An antibody Fv against CutA

The starting design is an antibody Fv modelled against CutA, a divalent-cation tolerance protein from Pseudomonadota. All structures and binding outcomes here are computed predictions, and none comes from an assay.

Target: MSSYSIIYTTLDEKDEAKKLAKHLVENKFAACVNMHKKVTSFYMWEGELKEEKEIVLLVKTRTDMVEKVMFEIKHHHPYDIPALYSFSIDKGDTQYLSWVDQQLI

Starting design: VH: QVQLVQSGAEMKKPGASVKVSCKASGYTFTDYLIHWVRQAPGQGLEWMGWIFPDNGNTNYAQKFQDWVTMTRDTSINTAYMELRLRSDDTAVYYCARGLSRDYPFTLGDWGQGTLVTVSS VL: DIQMTQSPSFLSASVGDRVTITCRASQGKRQLAAWYQQKPGKAPKLLIYANSKLQRGVPSRFGGSGSGTEFTLTISSLQPEDFATYYCQQRKKSTATFGPGTKVEIK

A model of the two together, with the target as the first chain:
């Protein structure tokens, strides 16, 4: 397991997703944020099946920053219950991960 | 035990500014949002904005965007709200901390309030 | 843009009564409500968060329910110390909005 992680979250508005992505990179919470548009989410809410279009953000950071970055996302996020969790990067290219570390606080 | 202790009452004229302090204790000051909420006499609660003490980022209600400045001093665990006053800004001003990192917009702990009176 | 209303705006009740206060938001999507109690001259006190979760130290006679755009606060058996003003609150993005309040007075 490397010392690096990807944080996953979803939003429904492009402008909010761009704003959050820029915030995380500019303030050195993330080295890179990928924005994946036109994702369709299916889930049950209040007894109804919902089908909604969302945007996925993949946030690249160090594992020791995950808790700090998750809170940064949480209080900038438009939802009270956002999808928000992380995956550990098992293996990555050494030069790329070194670059990731250099972009962070 | 979480405590938020605010500065004392102020009497001001229209056009002056007021800077209310909110000293935090009993928790890690940089881990939680501080919100400011005001209440005019006989009126309801009005949310003004928040500051995140870790980095100083703020977000203000649109009504206050050009009138309020929220700052903090992490060396003394103190948040500040500075407001350029108009005659209708008489109110009690509260600071409050987010309940937890999971519920940063739920206001779990409140200061005692600071009365700001604006009279001409 | 969230607009919030509370009903009733004023309530006269006797000790032991069951009291229900309703809060409505003009819109709501994956948002949670909170409820606060305020007595004259005092700071507000959190009662309920996340629609229905009871804050520590709050008596079990207080309950919260609802979802979407409609939320309720219930006091199952009103006590003398419960005469106060009650506010609901909802988040919109990185901002917050309080309802206008419901004053509960002794009959």
């Amino acid at each position: 397991m490397s010392s690096y992680s990807i944080i996953y979250t979803t939003l429904d508005e492009k402008d909010e997703a761009k704003k959050l992505a820029k915030h995380l990179v500019e303030n050195k919470f993330a080295a890179c944020v990928n924005m994946h548009k036109k994702v369709t989410s299916f889930y049950m809410w209040e007894g109804e099946l919902k089908e909604e279009k969302e945007i996925v953000l993949l946030v690249k950071t160090r594992t020791d920053m995950v808790e700090k970055v998750m809170f940064e996302i949480k209080h900038h996020h438009p939802y009270d219950i956002p999808a928000l969790y992380s995956f550990s990067i098992d293996k990555g290219d050494t030069q790329y991960l070194s670059w990731v570390d250099q972009q962070l606080i | 035990q979480v405590q938020l202790v605010q500065s004392g009452a102020e009497m001001k004229k229209p056009g002056a500014s007021v800077k209310v302090s909110c000293k935090a204790s009993g928790y890690t000051f940089t881990d939680y949002l501080i919100h400011w909420v005001r209440q005019a006499p006989g009126q309801g609660l009005e949310w003004m904005g928040w500051i995140f003490p870790d980095n100083g980022n703020t977000n203000y209600a649109q009504k206050f965007q050009d009138w309020v400045t929220m700052t903090r001093d992490t060396s003394i665990n103190t948040a500040y709200m500075e407001l350029r006053l108009r005659s209708d800004d008489t109110a009690v001003y509260y600071c409050a901390r987010g309940l937890s990192r999971d519920y940063p917009f739920t206001l779990g702990d409140w200061g005692q309030g600071t009365l700001v009176t604006v009279s001409s | 843009d969230i607009q919030m209303t509370q009903s009733p705006s004023f309530l006269s009740a006797s000790v032991g009564d069951r009291v229900t206060i309703t809060c409505r938001a003009s819109q709501g999507k994956r948002q949670l409500a909170a409820w606060y109690q305020q007595k004259p001259g005092k700071a507000p006190k959190l009662l309920i968060y996340a629609n229905s979760k009871l804050q520590r130290g709050v008596p079990s006679r207080f309950g919260g329910s609802g979802s979407g755009t409609e939320f309720t606060l219930t006091i199952s058996s009103l006590q003398p110390e419960d005469f106060a003003t009650y506010y609901c609150q909802q988040r919109k993005k990185s901002t917050a909005t309080f309802g206008p309040g419901t004053k509960v007075e002794i009959k």

Binder residues are marked HC (heavy chain) or LC (light chain), and unmarked residues belong to CutA. Numbering is sequential along each chain.

The HC sits on the helix bearing F71 and H75, with HC L33, W50, F52, P104 and F105 gathered around H75. The LC covers the following loop, H77 to I81, and forms salt bridges with D12, E13, E16, E52, E54 and D80. Each trial starts from the best design so far and is compared with it.

1. LC R91K, in CDR-L3, is predicted to boost binding. The arginine hydrogen-bonds to the backbone of K74 and H77 and forms a salt bridge with D80. The lysine bonds to the backbone of H77 and Y79 and still packs on D80, though without the bridge, while LC R30 gains a hydrogen bond to Y43. A compact amine may fit this loop's carbonyls better than a broad guanidinium. The substitution is kept.

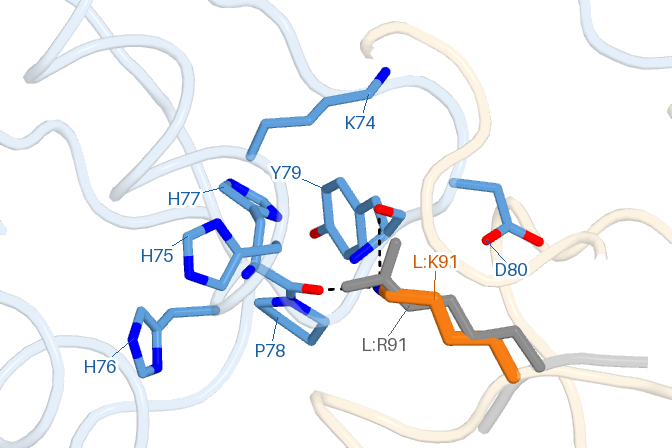
LC R91K beside K74, H77, Y79 and D80, with the old side chain gray, the new one orange and target residues blue. The close-ups each come from a single predicted structure, whose polar contacts are dashed; a bond that most other predictions lack is treated as absent in the text.

2. With HC N57E, in CDR-H2, the modelled interaction stays about the same. The asparagine only grazes H23 and E72. The glutamate hydrogen-bonds to H76 but brings its negative charge near E72, and the two effects may cancel. It is not kept.

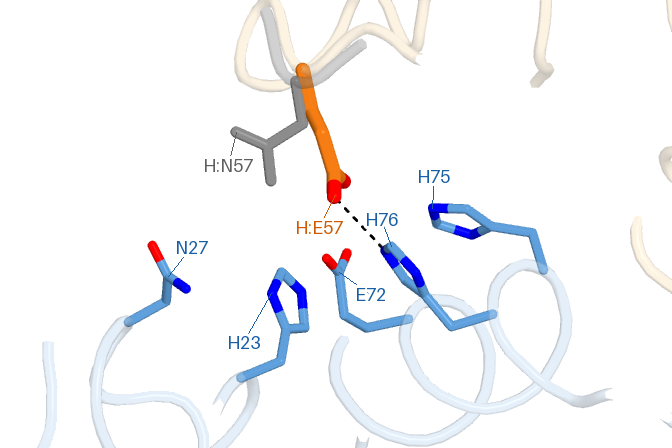
HC N57E with H23, E72 and H76.

3. HC D31T and LC K91D together are predicted to diminish binding sharply. No reliable pose emerges. HC D31, in CDR-H1, only brushes F71 beforehand, whereas LC K91 bonds to the loop backbone. An aspartate cannot donate those bonds and could repel D80, making it the likelier cause, though it is not tested alone.

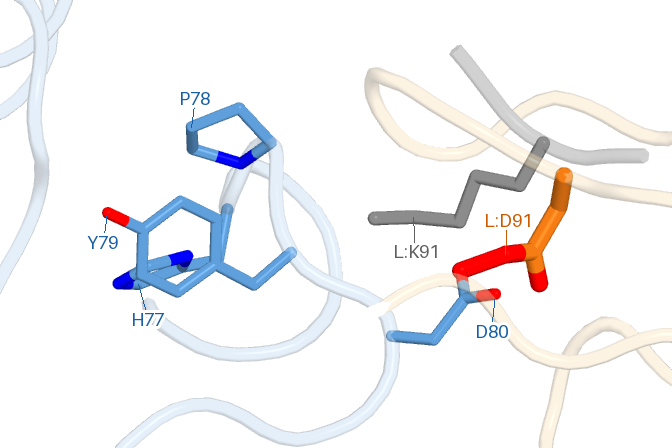
LC K91D with H77, Y79 and D80.

4. The modelled interaction gets weaker with HC N55Y, in CDR-H2. The asparagine now has little contact with F29 or E72, while the tyrosine packs on both and hydrogen-bonds to H23 and E72. These added contacts do not explain the loss, and the asparagine stays.

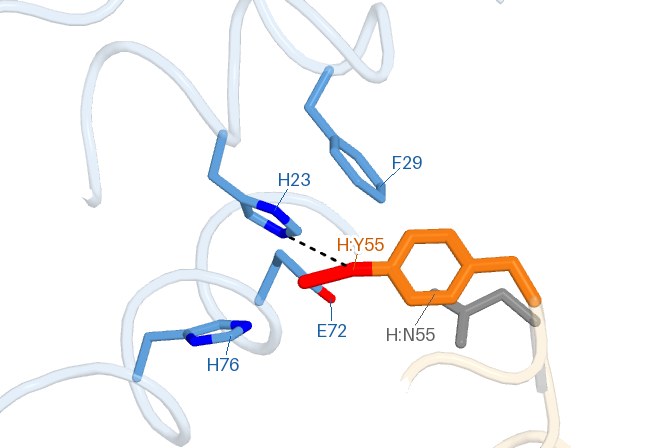
HC N55Y with H23, F29 and E72.

5. Combining HC L33F, HC F105I and LC R30K makes the modelled interaction much weaker, and the Fv's placement becomes uncertain. Before the change, HC L33 and F105 both pack on H75, and LC R30, in CDR-L1, engages Y43, E54, Y79 and the D80 backbone. Reshaping the pocket around H75 or shortening the basic side chain could each be responsible.

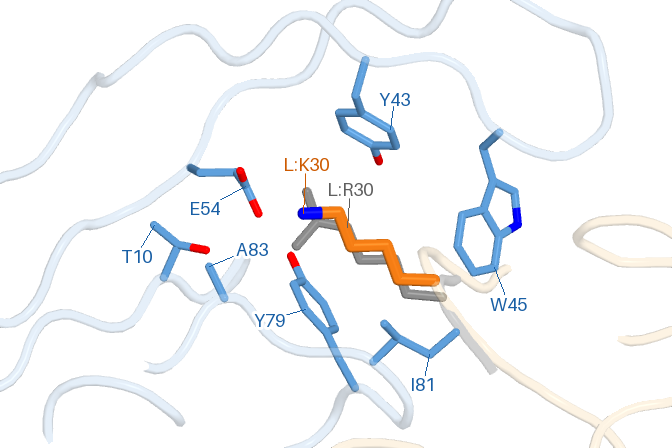
LC R30K with Y43, W45, E54 and Y79.

6. HC L33I, W50Y and D54N are jointly predicted to diminish binding greatly. The new contacts cannot be read because the pose is unreliable. HC L33 normally rests on F71 and H75, and HC W50 on H75 and H76, while HC D54 is only loosely near K68. A branched isoleucine and a smaller ring may spoil the fit around the histidines, but their effects are not separated.

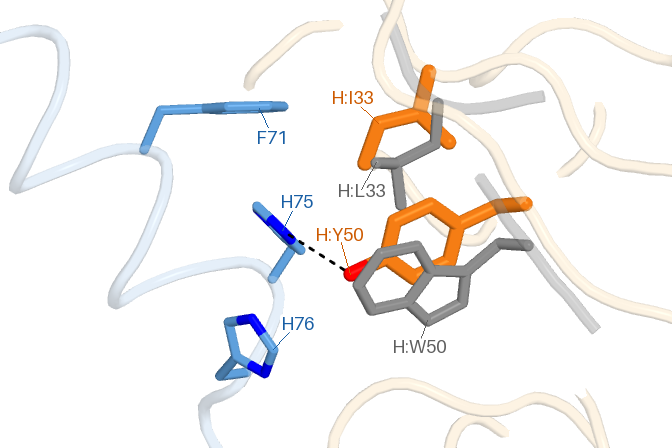
HC W50Y and L33I with F71, H75 and H76.

7. With HC N57E, LC Q31K and LC S94F, the modelled interaction gets stronger. LC K31, in CDR-L1, trades the glutamine's hydrogen bond to the P78 backbone for packing and a salt bridge with D80. LC F94, in CDR-L3, gives up the serine's bond to the H75 backbone and lays its ring against E16, H76, H77 and P78. HC E57 bonds to and packs on H76, still near E72. LC R30 loses its polar links to Y43, E54 and D80. Since HC N57E alone changes little, the gain plausibly involves the LC pair, through charge matching or added packing. All three are carried forward.

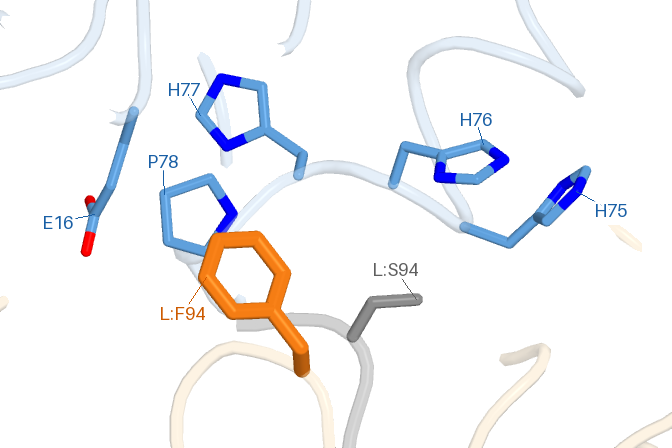
LC S94F with E16, H76, H77 and P78.

8. LC L32F, K91N and F94Y make the modelled interaction far weaker, leaving no dependable pose. LC L32, in CDR-L1, previously packs on D80 and I81, LC K91 bonds to the H77 and Y79 backbone, and LC F94 covers H76 to P78. Larger side chains may crowd this loop and asparagine may fall short of it, but the cause cannot be assigned.

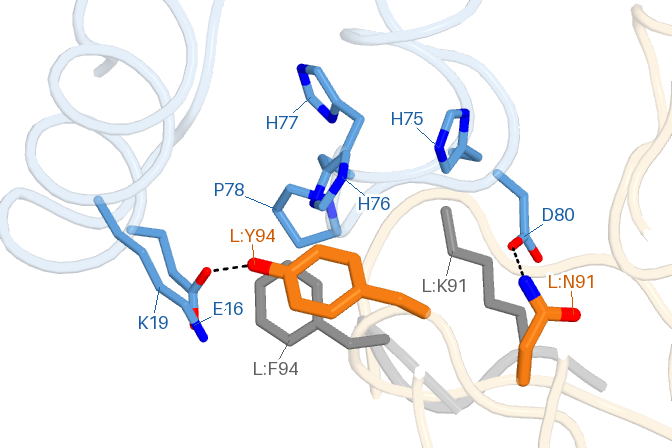
LC F94Y and K91N with E16, H76, H77, P78 and D80.

9. The pairing of HC N55I and LC K93R is predicted to boost binding. The isoleucine packs on F29, which the asparagine scarcely reaches. In CDR-L3, the arginine retains the lysine's salt bridge with E16 and its packing on P78, and adds a bridge to D12. LC K29 loses its own bridge to D12, and LC R30 leaves Y43. Either the hydrophobic contact or the guanidinium's wider reach could account for the gain. Both substitutions are kept.

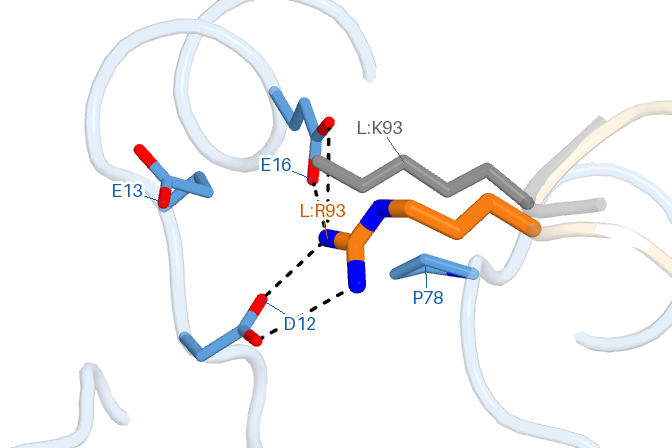
LC K93R with D12, E16 and P78.

10. LC R93Y is predicted to diminish binding greatly. The tyrosine packs on E13, E16 and P78 but cannot replace the salt bridges with D12 and E16. Elsewhere, LC K31 loses D80 and HC R101 loses its hydrogen bond to the E67 backbone. New loop contacts from LC R30 and K31 apparently do not compensate, suggesting that this acidic patch needs a positive partner.

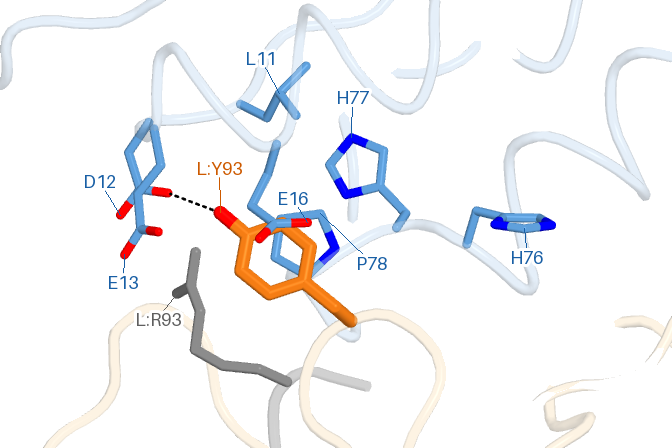
LC R93Y with D12, E13, E16 and P78.

11. HC F52Y and D54Y, both in CDR-H2, leave predicted binding essentially unchanged. HC Y52 packs on F71 and H75 just as the phenylalanine does. HC Y54 exchanges a salt bridge with K68 for a hydrogen bond to it and packing on F29 and K68, perhaps an even trade. Neither is adopted.

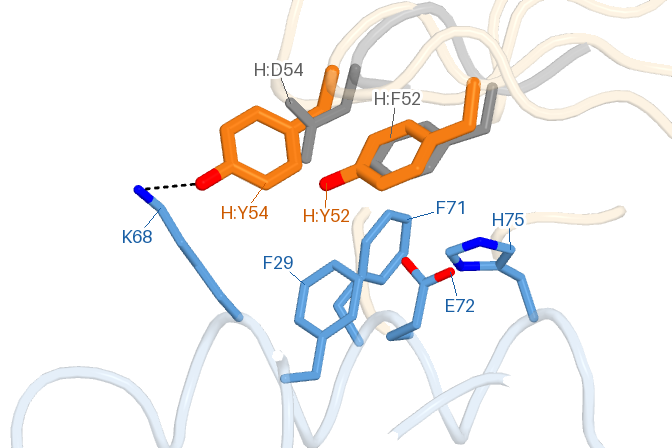
HC F52Y and D54Y with F29, K68, F71 and H75.

12. The modelled interaction gets much weaker with HC L33D and R101K. In CDR-H1, the aspartate hydrogen-bonds to H75 but loses the leucine's packing on F71 and H75. In CDR-H3, the lysine only skims E67 and K74, whereas the arginine bonds to the E67 backbone and packs on F71. HC F52 and E57 also lose contact with H75. A charge in the hydrophobic cluster and a looser hold on F71 are both plausible causes.

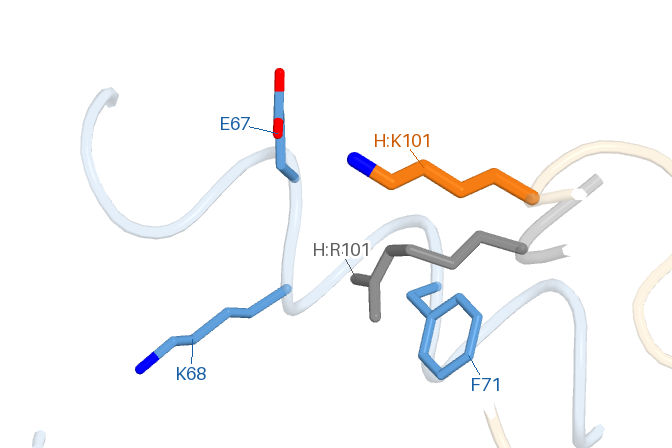
HC R101K with E67, K68 and F71.

13. HC R101Y together with LC R93K is predicted to diminish binding. The tyrosine keeps the packing on F71 but not the bond to the E67 backbone. The lysine keeps E16 and P78 but not the bridge to D12. Either missing polar contact could matter, and both arginines stay.

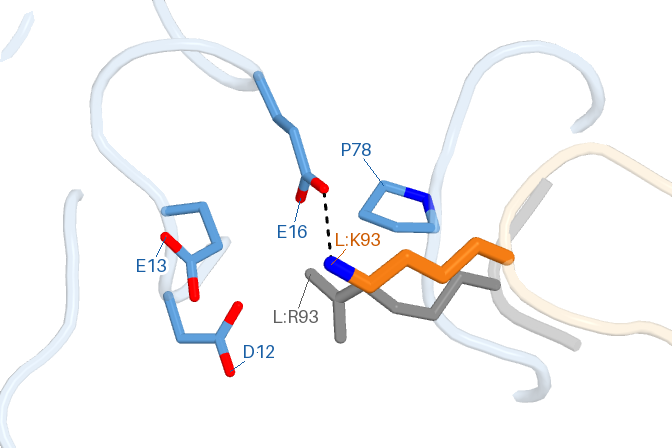
LC R93K with D12, E16 and P78.

14. With LC R93I, the modelled interaction gets far weaker. Isoleucine packs on E16 and P78 but forms no salt bridges. LC K29 regains D12, while HC R101 loses its bond to the E67 backbone. As with tyrosine, packing seems a poor replacement for charge here.

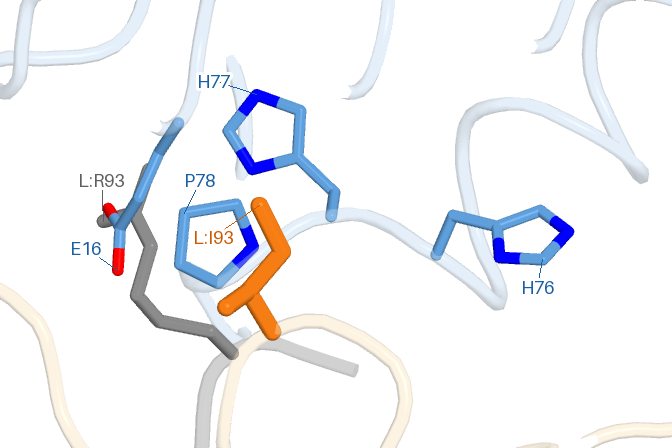
LC R93I with E16, H77 and P78, the old binder overlaid on the new pose.

15. LC G28A, K31Y and R93N are together predicted to diminish binding sharply. LC position 28, in CDR-L1, has no stable target contact before or after. LC Y31 merely brushes P78 to D80, and LC N93 hardly reaches H77 and P78. Their salt bridges to D80, D12 and E16 are gone, which probably explains much of the loss.

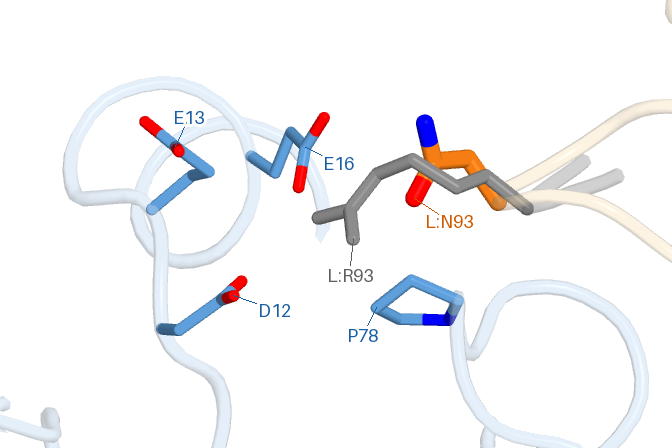
LC R93N with D12, E16 and P78.

16. HC D54E, HC D102M and LC R93Y make the modelled interaction much weaker. HC E54 preserves the salt bridge with K68, and HC M102, in CDR-H3, preserves a backbone hydrogen bond to K74. LC Y93 packs on E16 and P78 without the arginine's bridges, and LC K31 again loses D80. LC R93Y causes a large predicted loss by itself, so it is the likely cause here.

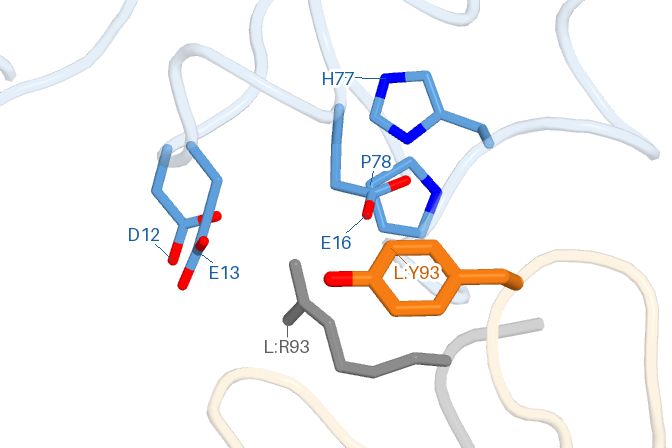
LC R93Y with D12, E16 and P78.

The best design overall comes from trial 9 and carries HC N55I and N57E with LC Q31K, R91K, K93R and S94F. Its interface is modelled with confidence, and it is predicted to bind far more strongly than the start.

Final design: VH: QVQLVQSGAEMKKPGASVKVSCKASGYTFTDYLIHWVRQAPGQGLEWMGWIFPDIGETNYAQKFQDWVTMTRDTSINTAYMELRLRSDDTAVYYCARGLSRDYPFTLGDWGQGTLVTVSS VL: DIQMTQSPSFLSASVGDRVTITCRASQGKRKLAAWYQQKPGKAPKLLIYANSKLQRGVPSRFGGSGSGTEFTLTISSLQPEDFATYYCQQKKRFTATFGPGTKVEIK

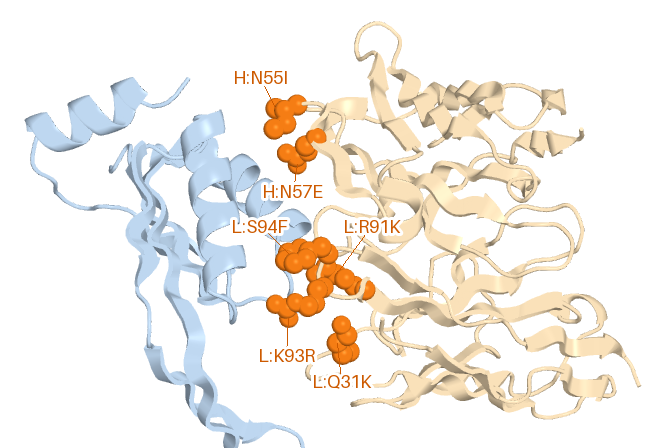
The final complex, with CutA pale blue, the Fv pale orange and side chains that differ from the start as orange spheres.

Against CutA, the predictions favor positive charge on the LC and hydrophobic packing on the HC. The best-supported choices are arginine at LC 93, spanning D12 and E16, and lysine at LC 91, bonding to the H77 and Y79 backbone. Other features have support only in combination: lysine at LC 31 for D80, phenylalanine at LC 94 over H76 to P78, isoleucine at HC 55 on F29, and arginine at HC 101 by E67 and F71. HC L33, W50, P104 and F105, with an aromatic residue at HC 52, enclose H75 and appear best left intact.

The predictions argue against uncharged residues at LC 93, tyrosine at HC 55 and, less directly, acidic residues at LC 91 or HC 33. Extra contacts alone do not ensure stronger predicted binding, especially when they cost a salt bridge to D12 or E16.